# Antibody changes at a helix and loop surface of CbiC/CobH

A tryptophan flanked by two glycines marked the end of a helix in the binding site on precorrin-8X methylmutase CbiC/CobH from Synergistales. Around it lay glutamate-bearing helices and a glycine-rich loop, and the binder facing them was an antibody Fv. All structures and binding outcomes described here came from computation, and none was measured.

Target sequence: MSLSYDRDPISIERQSLSLIRQVLQSYSISPDLMPVAERVVHAGADFSLANLVCATPGWLSAARERLTRQRILCDVDMVRSGLSRNLLRQLGLEPVCLIHQECTADASRRMGITRAMASVDAALEMGIRLFAFGNAPTGLFRLMERGDPGGVDLIFAFPVGFVGAAESKELALGWGAPCVALRGPRGGSNLCAAAVNAVMRLCGGTKG

Starting design: VH: QVQLKQSDAELVKPGASVKISCKASGYDLTEHVLHWVKQKPEQGLDWIGYIFAKIDYIKYNEKFKDKVTLTADKSSSTASMHLNSLTSEDSAVYFCKRRDNYTEYWGQGTTLTVSS VL: DILMTQSHKFMSTSVGDRVSITCKASQDISDYLAWYQQKPGRSPKVLIYSASTRQTGVPDRFTGSGSGTDFTLTISNVQSEDLTDYFCQQSLLMPLTFGVGTKLELK

In silico complex, binder last:
Amino acid sequence: MSLSYDRDPISIERQSLSLIRQVLQSYSISPDLMPVAERVVHAGADFSLANLVCATPGWLSAARERLTRQRILCDVDMVRSGLSRNLLRQLGLEPVCLIHQECTADASRRMGITRAMASVDAALEMGIRLFAFGNAPTGLFRLMERGDPGGVDLIFAFPVGFVGAAESKELALGWGAPCVALRGPRGGSNLCAAAVNAVMRLCGGTKG
Amino acid sequence: QVQLKQSDAELVKPGASVKISCKASGYDLTEHVLHWVKQKPEQGLDWIGYIFAKIDYIKYNEKFKDKVTLTADKSSSTASMHLNSLTSEDSAVYFCKRRDNYTEYWGQGTTLTVSS
Amino acid sequence: DILMTQSHKFMSTSVGDRVSITCKASQDISDYLAWYQQKPGRSPKVLIYSASTRQTGVPDRFTGSGSGTDFTLTISNVQSEDLTDYFCQQSLLMPLTFGVGTKLELK
């Protein structure tokens, strides 16, 4: 009884993506969004996620123009930590997470808002135009309450939960800024990071 | 092609109420946020608020919260702004607008005149 | 609320000249600023967004500059159709706020 398994992480990823591509060929997913759906399915190990991935018209063109040479807000550290260091360097992107900063904690207490909401306020004041949300919907709602869609280059909308997450993503898809989202109550930092990495690969990485 | 067509100019008396409508064509009204803006001569523009009908999400400028009610009706593809307790300060041109990325779509404007 | 100030309500110029319209924000708004043109009886038209990026179809004689609190719309080689109203809008924080406008007139 000897166990044989593939020890090469690049080979394992290639096998997984090949299997996913074969299965997803039977799904009705737009060609532009397919690479994102594949990576989200891979990260969640769940084919049903594929049909939940959606985006605003023109999202890929917006990403190719704007997902470069600027900061991207990650609502929690798990999103930031999940982003590929190589792809970030290729695109000149600086991931930032503000939720643990003392100024964020102070603003949260002073204004009676969540730390996620306060981190968005701080990001807007810093001139940040790229947003990745992989946790609570309150930060995503705050962006759309406080900001103007004309000041936002791209949103990755992956909040998770039964209360507010689905609604925040529906609003984000209709708000007027470019957006890639996972519909429904599902989301999370791993799916958010997978989506950001997939779009970064499309914008500056290897041909997909 | 996205188009926003607003209702005709209104002449009304102080104390009355009025409804200004904005009919959307070329898209599903409920899938996109619609903004309302007030323009008084010599005073510039004021943002009133927006409505996202799909989830009944409405955001008002606090300045207009007690003056304005925003609604939308999918079956007629029409958004409406109801103004109550009209005074001469409500005399203005009112616009609806939608933004999609960097493209803006504006209604033609509705002139409201409040006169005794 | 963020106050947007345009110091000149009227400016006189001649066709072919270069003119600069200024806008000042009451606090740092980074580059969250748009410039609009509005002809009489018409709805506003966006010229510049993100302080310096021209909207599709806007002639290159229109340029936007600035960041922080001080912003400028410059029109080079002024044309007769440019003699109309211009105003700025900050897009950092709700409520969105606008300058009162600058009317560009023939000298």

Numbering runs sequentially along each chain, without an antibody numbering scheme. Binder residues are marked VH or VL.

In the starting design, VH V33 and VH Y50 lay against target W175. Within CDR-H2, VH F52, I55 and Y57 covered the helical face bearing target E167, E170 and L171, while VH K54 formed a salt bridge with target E170. CDR-H3 and CDR-L3 met the loop around target D148. Each mutant was compared with the baseline, the best design up to that point.

## 1. VH V33S

VH V33S, in CDR-H1, was predicted to be neutral. The valine had packed against target W175 and formed a main-chain hydrogen bond with target G174. Serine kept that bond and replaced the packing with a hydrogen bond to the W175 backbone, while VH Y57 lost its bond to target E145. The polar and nonpolar arrangements appeared to be of similar value, and the change was not kept.

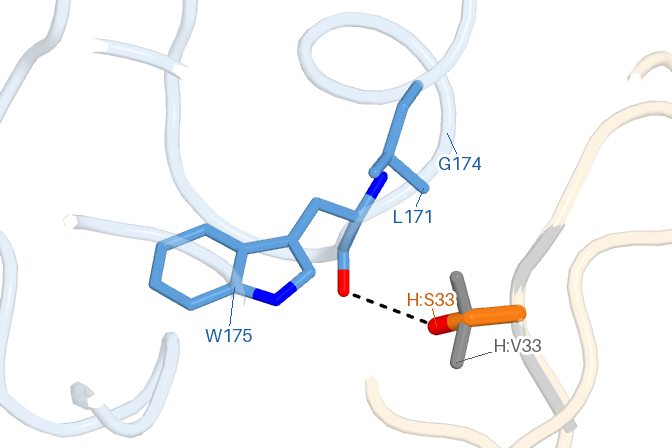
VH V33S near target L171, G174 and W175, with the old side chain in gray, the new one in orange and target residues in blue. Each close-up shows one of several predicted models, with close polar atoms joined by dashes; the discussion ignores those that don't recur across predictions.

## 2. VH K59H and VL L96F

Combining VH K59H with VL L96F was predicted to be severely damaging. In CDR-H2, VH K59 had only grazed target E145, and in CDR-L3, VL L96 had rested against target D148. The mutant could not be placed reliably on the target. A rigid phenyl ring may have crowded the D148 loop, or the shorter, mostly uncharged histidine may have suited the glutamate poorly. The two effects could not be separated, and the baseline stood.

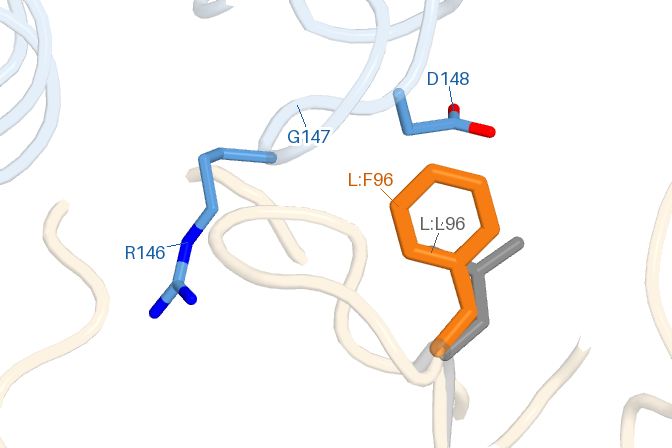
VL L96F with target R146, G147 and D148, the mutant superimposed on the earlier design's pose.

## 3. VL Y32R and VL L96F

The mutant carrying VL Y32R and VL L96F was far less likely to bind, by the model. VL Y32, in CDR-L1, had lain against target G151, close to the contact between VL L96 and target D148. The antibody now shifted to a different pose. The arginine packed against target I29 and hydrogen-bonded to the backbone of target A50 and V53, while the phenylalanine met target S26 and Y27.

Both mutants containing VL L96F had fared badly, which cast suspicion on the larger ring, although it was never tested alone. Neither change was retained.

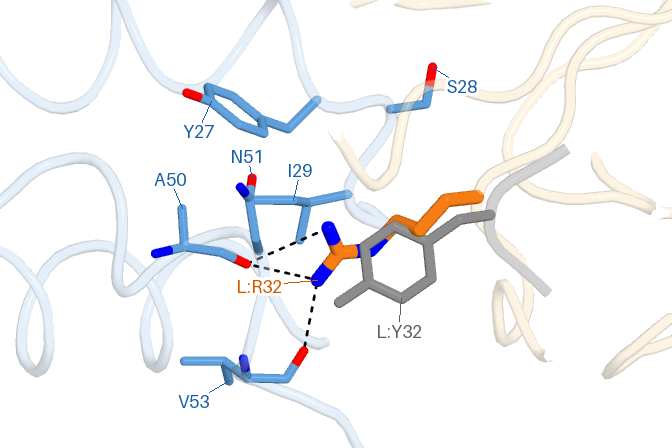
VL Y32R among target Y27, S28, I29, A50, N51 and V53, with the old binder superimposed on the new pose.

## 4. VL S30Y

VL S30Y, in CDR-L1, was predicted to be tolerated, with no clear gain. The serine had made no stable contact with the target. Tyrosine reached target E125, M126 and G127 and hydrogen-bonded to the E125 backbone, and nearby VL Y32 gained a bond to the backbone of target G127. There was evidently room for a ring, but the added contacts did not explain the unchanged outcome. Serine remained in the baseline.

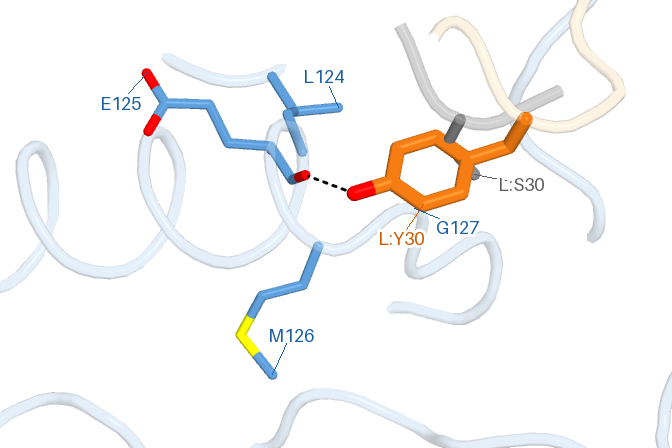
VL S30Y beside target L124, E125, M126 and G127.

## 5. VH Y102N

By the score, VH Y102N was about equal to the baseline. This CDR-H3 tyrosine had only brushed target R66, G150 and D153, and the smaller asparagine retained just a marginal contact with R66. The ring probably contributed little in this version of the interface. The change was not carried forward.

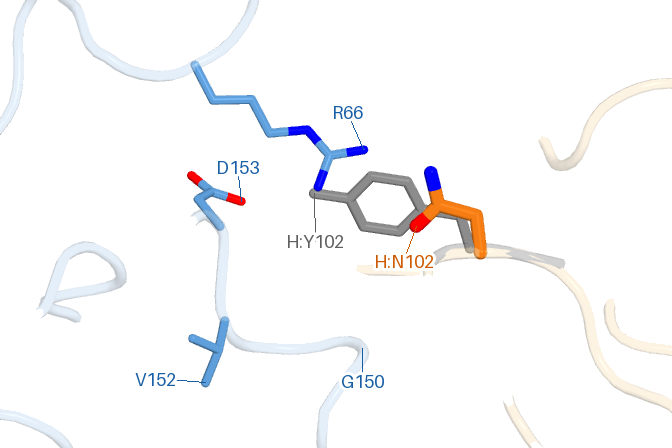
VH Y102N near target R66, G150, V152 and D153.

## 6. VL S91H

VL S91H, in CDR-L3, was predicted to be beneficial. Serine had scarcely reached target D148 and G151, whereas histidine packed against D148. VH Y102 also settled against target G150, although VH Y57 lost its hydrogen bond to target E145. The imidazole probably filled space that serine had left open, with a polar ring well suited to lying beside an aspartate. This mutant became the baseline.

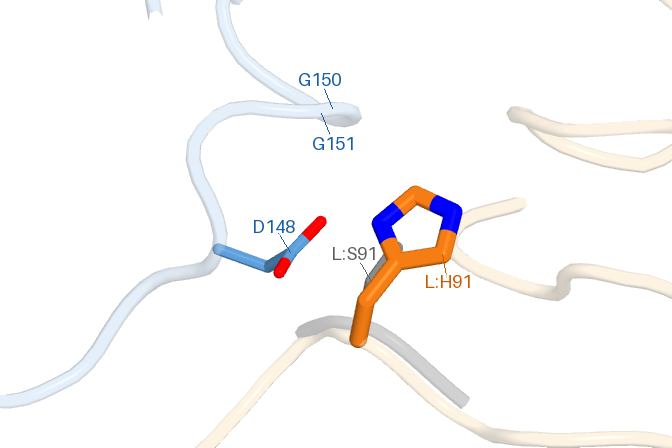
VL S91H beside target D148, G150 and G151.

## 7. VH F52Y

VH F52Y was predicted to be strongly deleterious. The CDR-H2 phenylalanine had packed against target E170, L171 and G174. Tyrosine kept these contacts and added a hydrogen bond to the E170 backbone, and VH R99 gained packing against target G150. However, VH K54 no longer packed against target E170, and VH Y57 lost its contact with target F141. VH E31 also ceased to lie close to the like charge of target E170.

Accommodating the hydroxyl may have displaced the surrounding loop from a close fit, at a cost the new bond did not repay. Phenylalanine was retained.

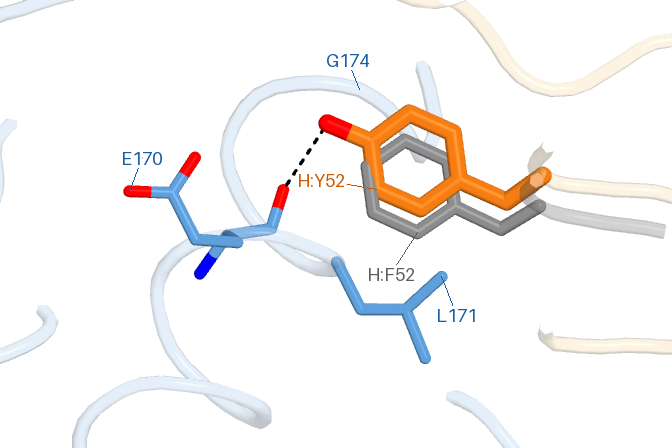
VH F52Y against target E170, L171 and G174.

## 8. VH K54E and VL Y32E

Together, VH K54E and VL Y32E made binding much less likely, by the model. VH K54 had packed against target E170 and formed a salt bridge with it, despite lying near positively charged target R183. Glutamate turned that pairing into a close approach of like charges. In the current baseline, VL Y32 had covered target G127 and G151 and hydrogen-bonded to the backbone of target I128. Its replacement exchanged these contacts for a salt bridge with target R129.

Elsewhere, VH N101 and VH Y102 lost contact with target R66, and VH E31 no longer lay close to target E170. Charge reversal and loss of the ring were both plausible causes of the decline, and neither change was kept.

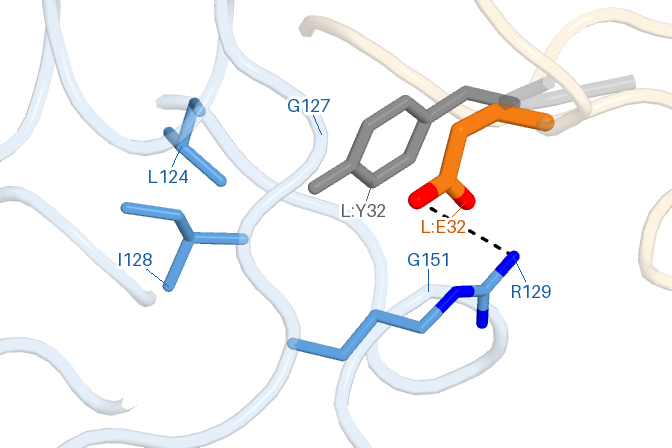
VL Y32E near target L124, G127, I128, R129 and G151.

## 9. VH F52N

VH F52N was markedly inferior by the score. The ring that had covered target E170, L171 and G174 gave way to a small amide, and no dependable pose emerged. Together with the tyrosine result, this suggested a need for a wholly nonpolar side chain of about phenylalanine's size, able to lie close to the helix where glycine left room. The baseline was unchanged.

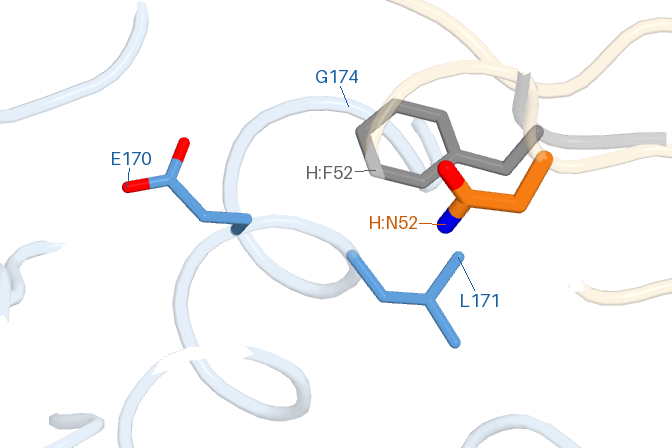
VH F52N with target E170, L171 and G174, the mutant overlaid on the earlier design's pose.

## 10. VH Y50N and VH Y102A

The pairing of VH Y50N with VH Y102A was predicted to be highly damaging. VH Y50, in CDR-H2, had hydrogen-bonded to the backbone of target M144, and VH Y102 by now packed against target R66 and G150. With both rings removed, the model found no convincing placement.

Asparagine was probably too short to reach M144. The earlier tolerance of VH Y102N did not clear the alanine, since that was a different substitution made before VL S91H. Both tyrosines stayed.

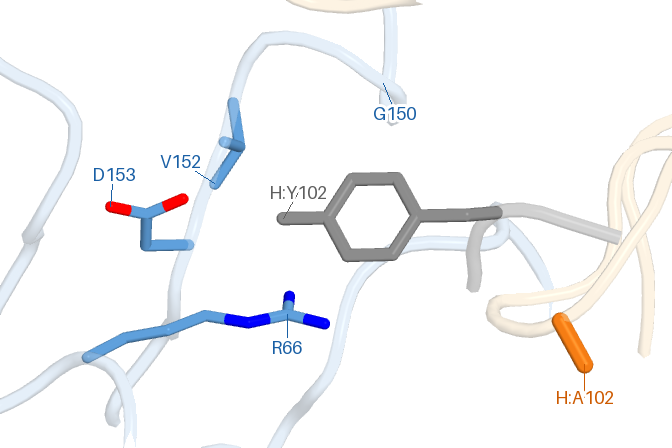
VH Y102A with target R66, G150, V152 and D153, the mutant overlaid on the earlier design's pose.

## 11. VH Y57H

With VH Y57H, the antibody was far less likely to bind, by the model. The CDR-H2 tyrosine had packed against target F141 and L171, and the histidine mutant had no reliable pose. A smaller, more polar ring probably covered this hydrophobic patch poorly. Packing seemed more important than the tyrosine's earlier hydrogen bond to target E145, which the baseline already lacked. The change was discarded.

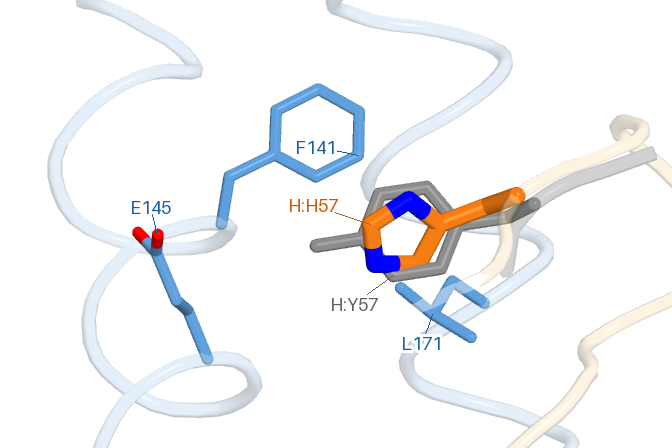
VH Y57H with target F141, E145 and L171, the mutant superimposed on the earlier design's pose.

## 12. VH Y50I and VL Y49G

VH Y50I combined with VL Y49G was predicted to be deleterious. Isoleucine could not reproduce the hydrogen bond from VH Y50 to the target M144 backbone and made no lasting target contact. VL position 49, in the framework, had no stable contact with the target before or after. In CDR-H3, VH N101 lost its bond to target R66 and its packing against target P178, and VH Y102 also left R66.

Both replacements of VH Y50 were consistent with a need for its reach and hydroxyl, but neither was isolated. Removing the framework ring might also have weakened support for CDR-H3. The baseline was retained.

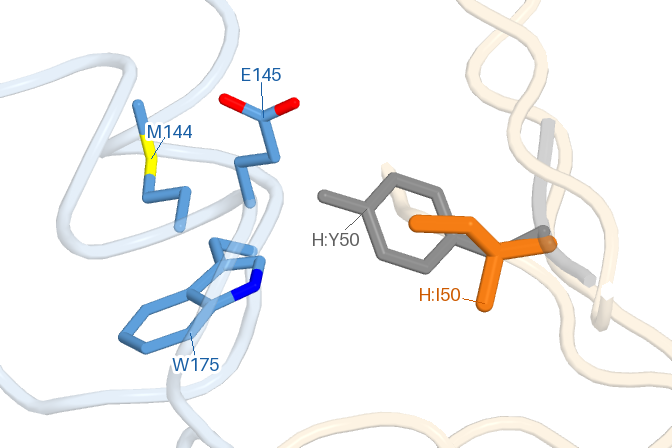
VH Y50I near target M144, E145 and W175.

## 13. VH R99Y and VL L92F

The mutant with VH R99Y and VL L92F was predicted to be advantageous. In CDR-H3, VH R99 had formed a salt bridge with target D148 and packed against target P149. Tyrosine gave up the salt bridge but lay across target P149, G150 and G176. In CDR-L3, the leucine at VL position 92 had touched target L124, whereas phenylalanine packed against target E125.

Proline and the exposed backbone of glycine can offer a good surface for a flat ring, which may have offset the lost charge pair. The gain could not be assigned to either change alone, and both entered the baseline.

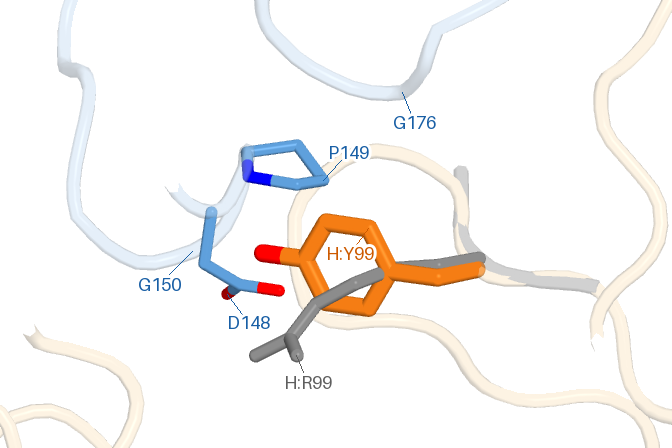
VH R99Y beside target D148, P149, G150 and G176.

## 14. VH I55A and VH K59Q

VH I55A with VH K59Q was greatly inferior by the score. These CDR-H2 residues had packed against target E167 and E145, respectively, and the mutant yielded no trustworthy pose. Alanine removed most of a nonpolar side chain, and glutamine removed a positive charge beside a glutamate. Either loss might have mattered, since VH K59 was never replaced on its own. Neither change was adopted.

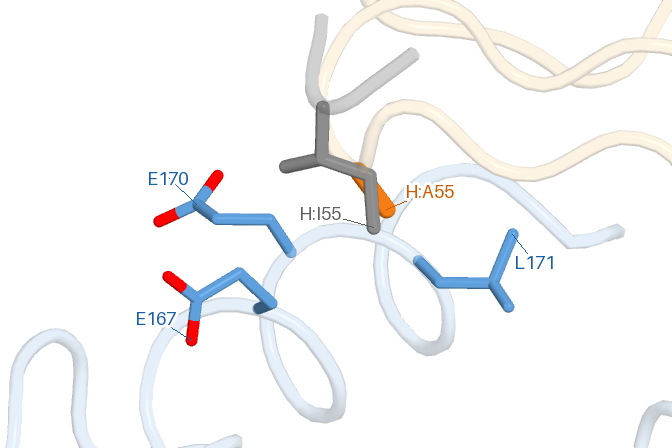
VH I55A with target E167, E170 and L171, the mutant overlaid on the earlier design's pose.

## The final design and the preferences of the site

The best design was mutant 13, which carried VH R99Y, VL S91H and VL L92F. It had a confidently modelled interface and was predicted to be far superior to the starting design.

Final design: VH: QVQLKQSDAELVKPGASVKISCKASGYDLTEHVLHWVKQKPEQGLDWIGYIFAKIDYIKYNEKFKDKVTLTADKSSSTASMHLNSLTSEDSAVYFCKRYDNYTEYWGQGTTLTVSS VL: DILMTQSHKFMSTSVGDRVSITCKASQDISDYLAWYQQKPGRSPKVLIYSASTRQTGVPDRFTGSGSGTDFTLTISNVQSEDLTDYFCQQHFLMPLTFGVGTKLELK

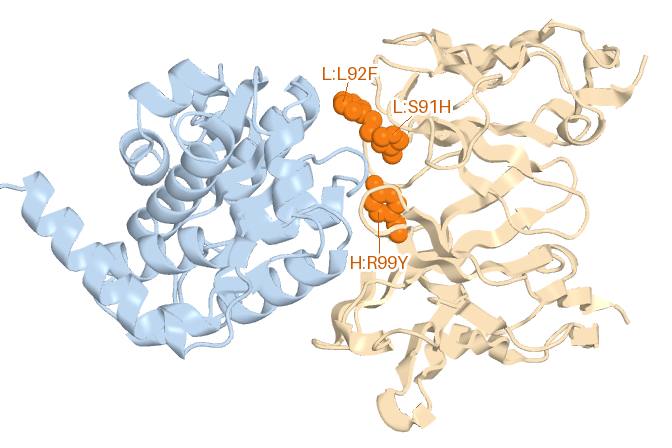
The whole final complex, with the target in pale blue, the binder in pale orange and side chains that differ from the start as orange spheres.

On the helical face, the predictions favored preserving CDR-H2. The clearest preferences were for VH F52 over target E170, L171 and G174, and for VH Y57 over target F141 and L171. Evidence from paired changes also supported keeping the hydroxyl of VH Y50 at the target M144 backbone, the bulk of VH I55 at target E167, and the lysines VH K54 and K59 beside target E170 and E145. Main-chain hydrogen bonds from VH V33, VH N101 and VL M94 to target G174, G176 and R146, respectively, were present in both the first and final designs.

Around the glycine-rich loop, the predictions favored well-placed rings. VL H91 fitted against target D148 and G150, and VH Y99 over target P149, G150 and G176 was favored jointly with VL F92 at target E125. A salt bridge to target D148 was dispensable in that combination, and extra contacts from VL position 30 brought no predicted gain.

The predictions argued most directly against adding polarity at VH position 52 or substituting the smaller histidine ring at VH position 57. With less certainty, because these changes were made only in pairs, they also disfavored an acidic residue at VH position 54, a charged replacement for VL Y32 and a phenyl ring in place of VL L96.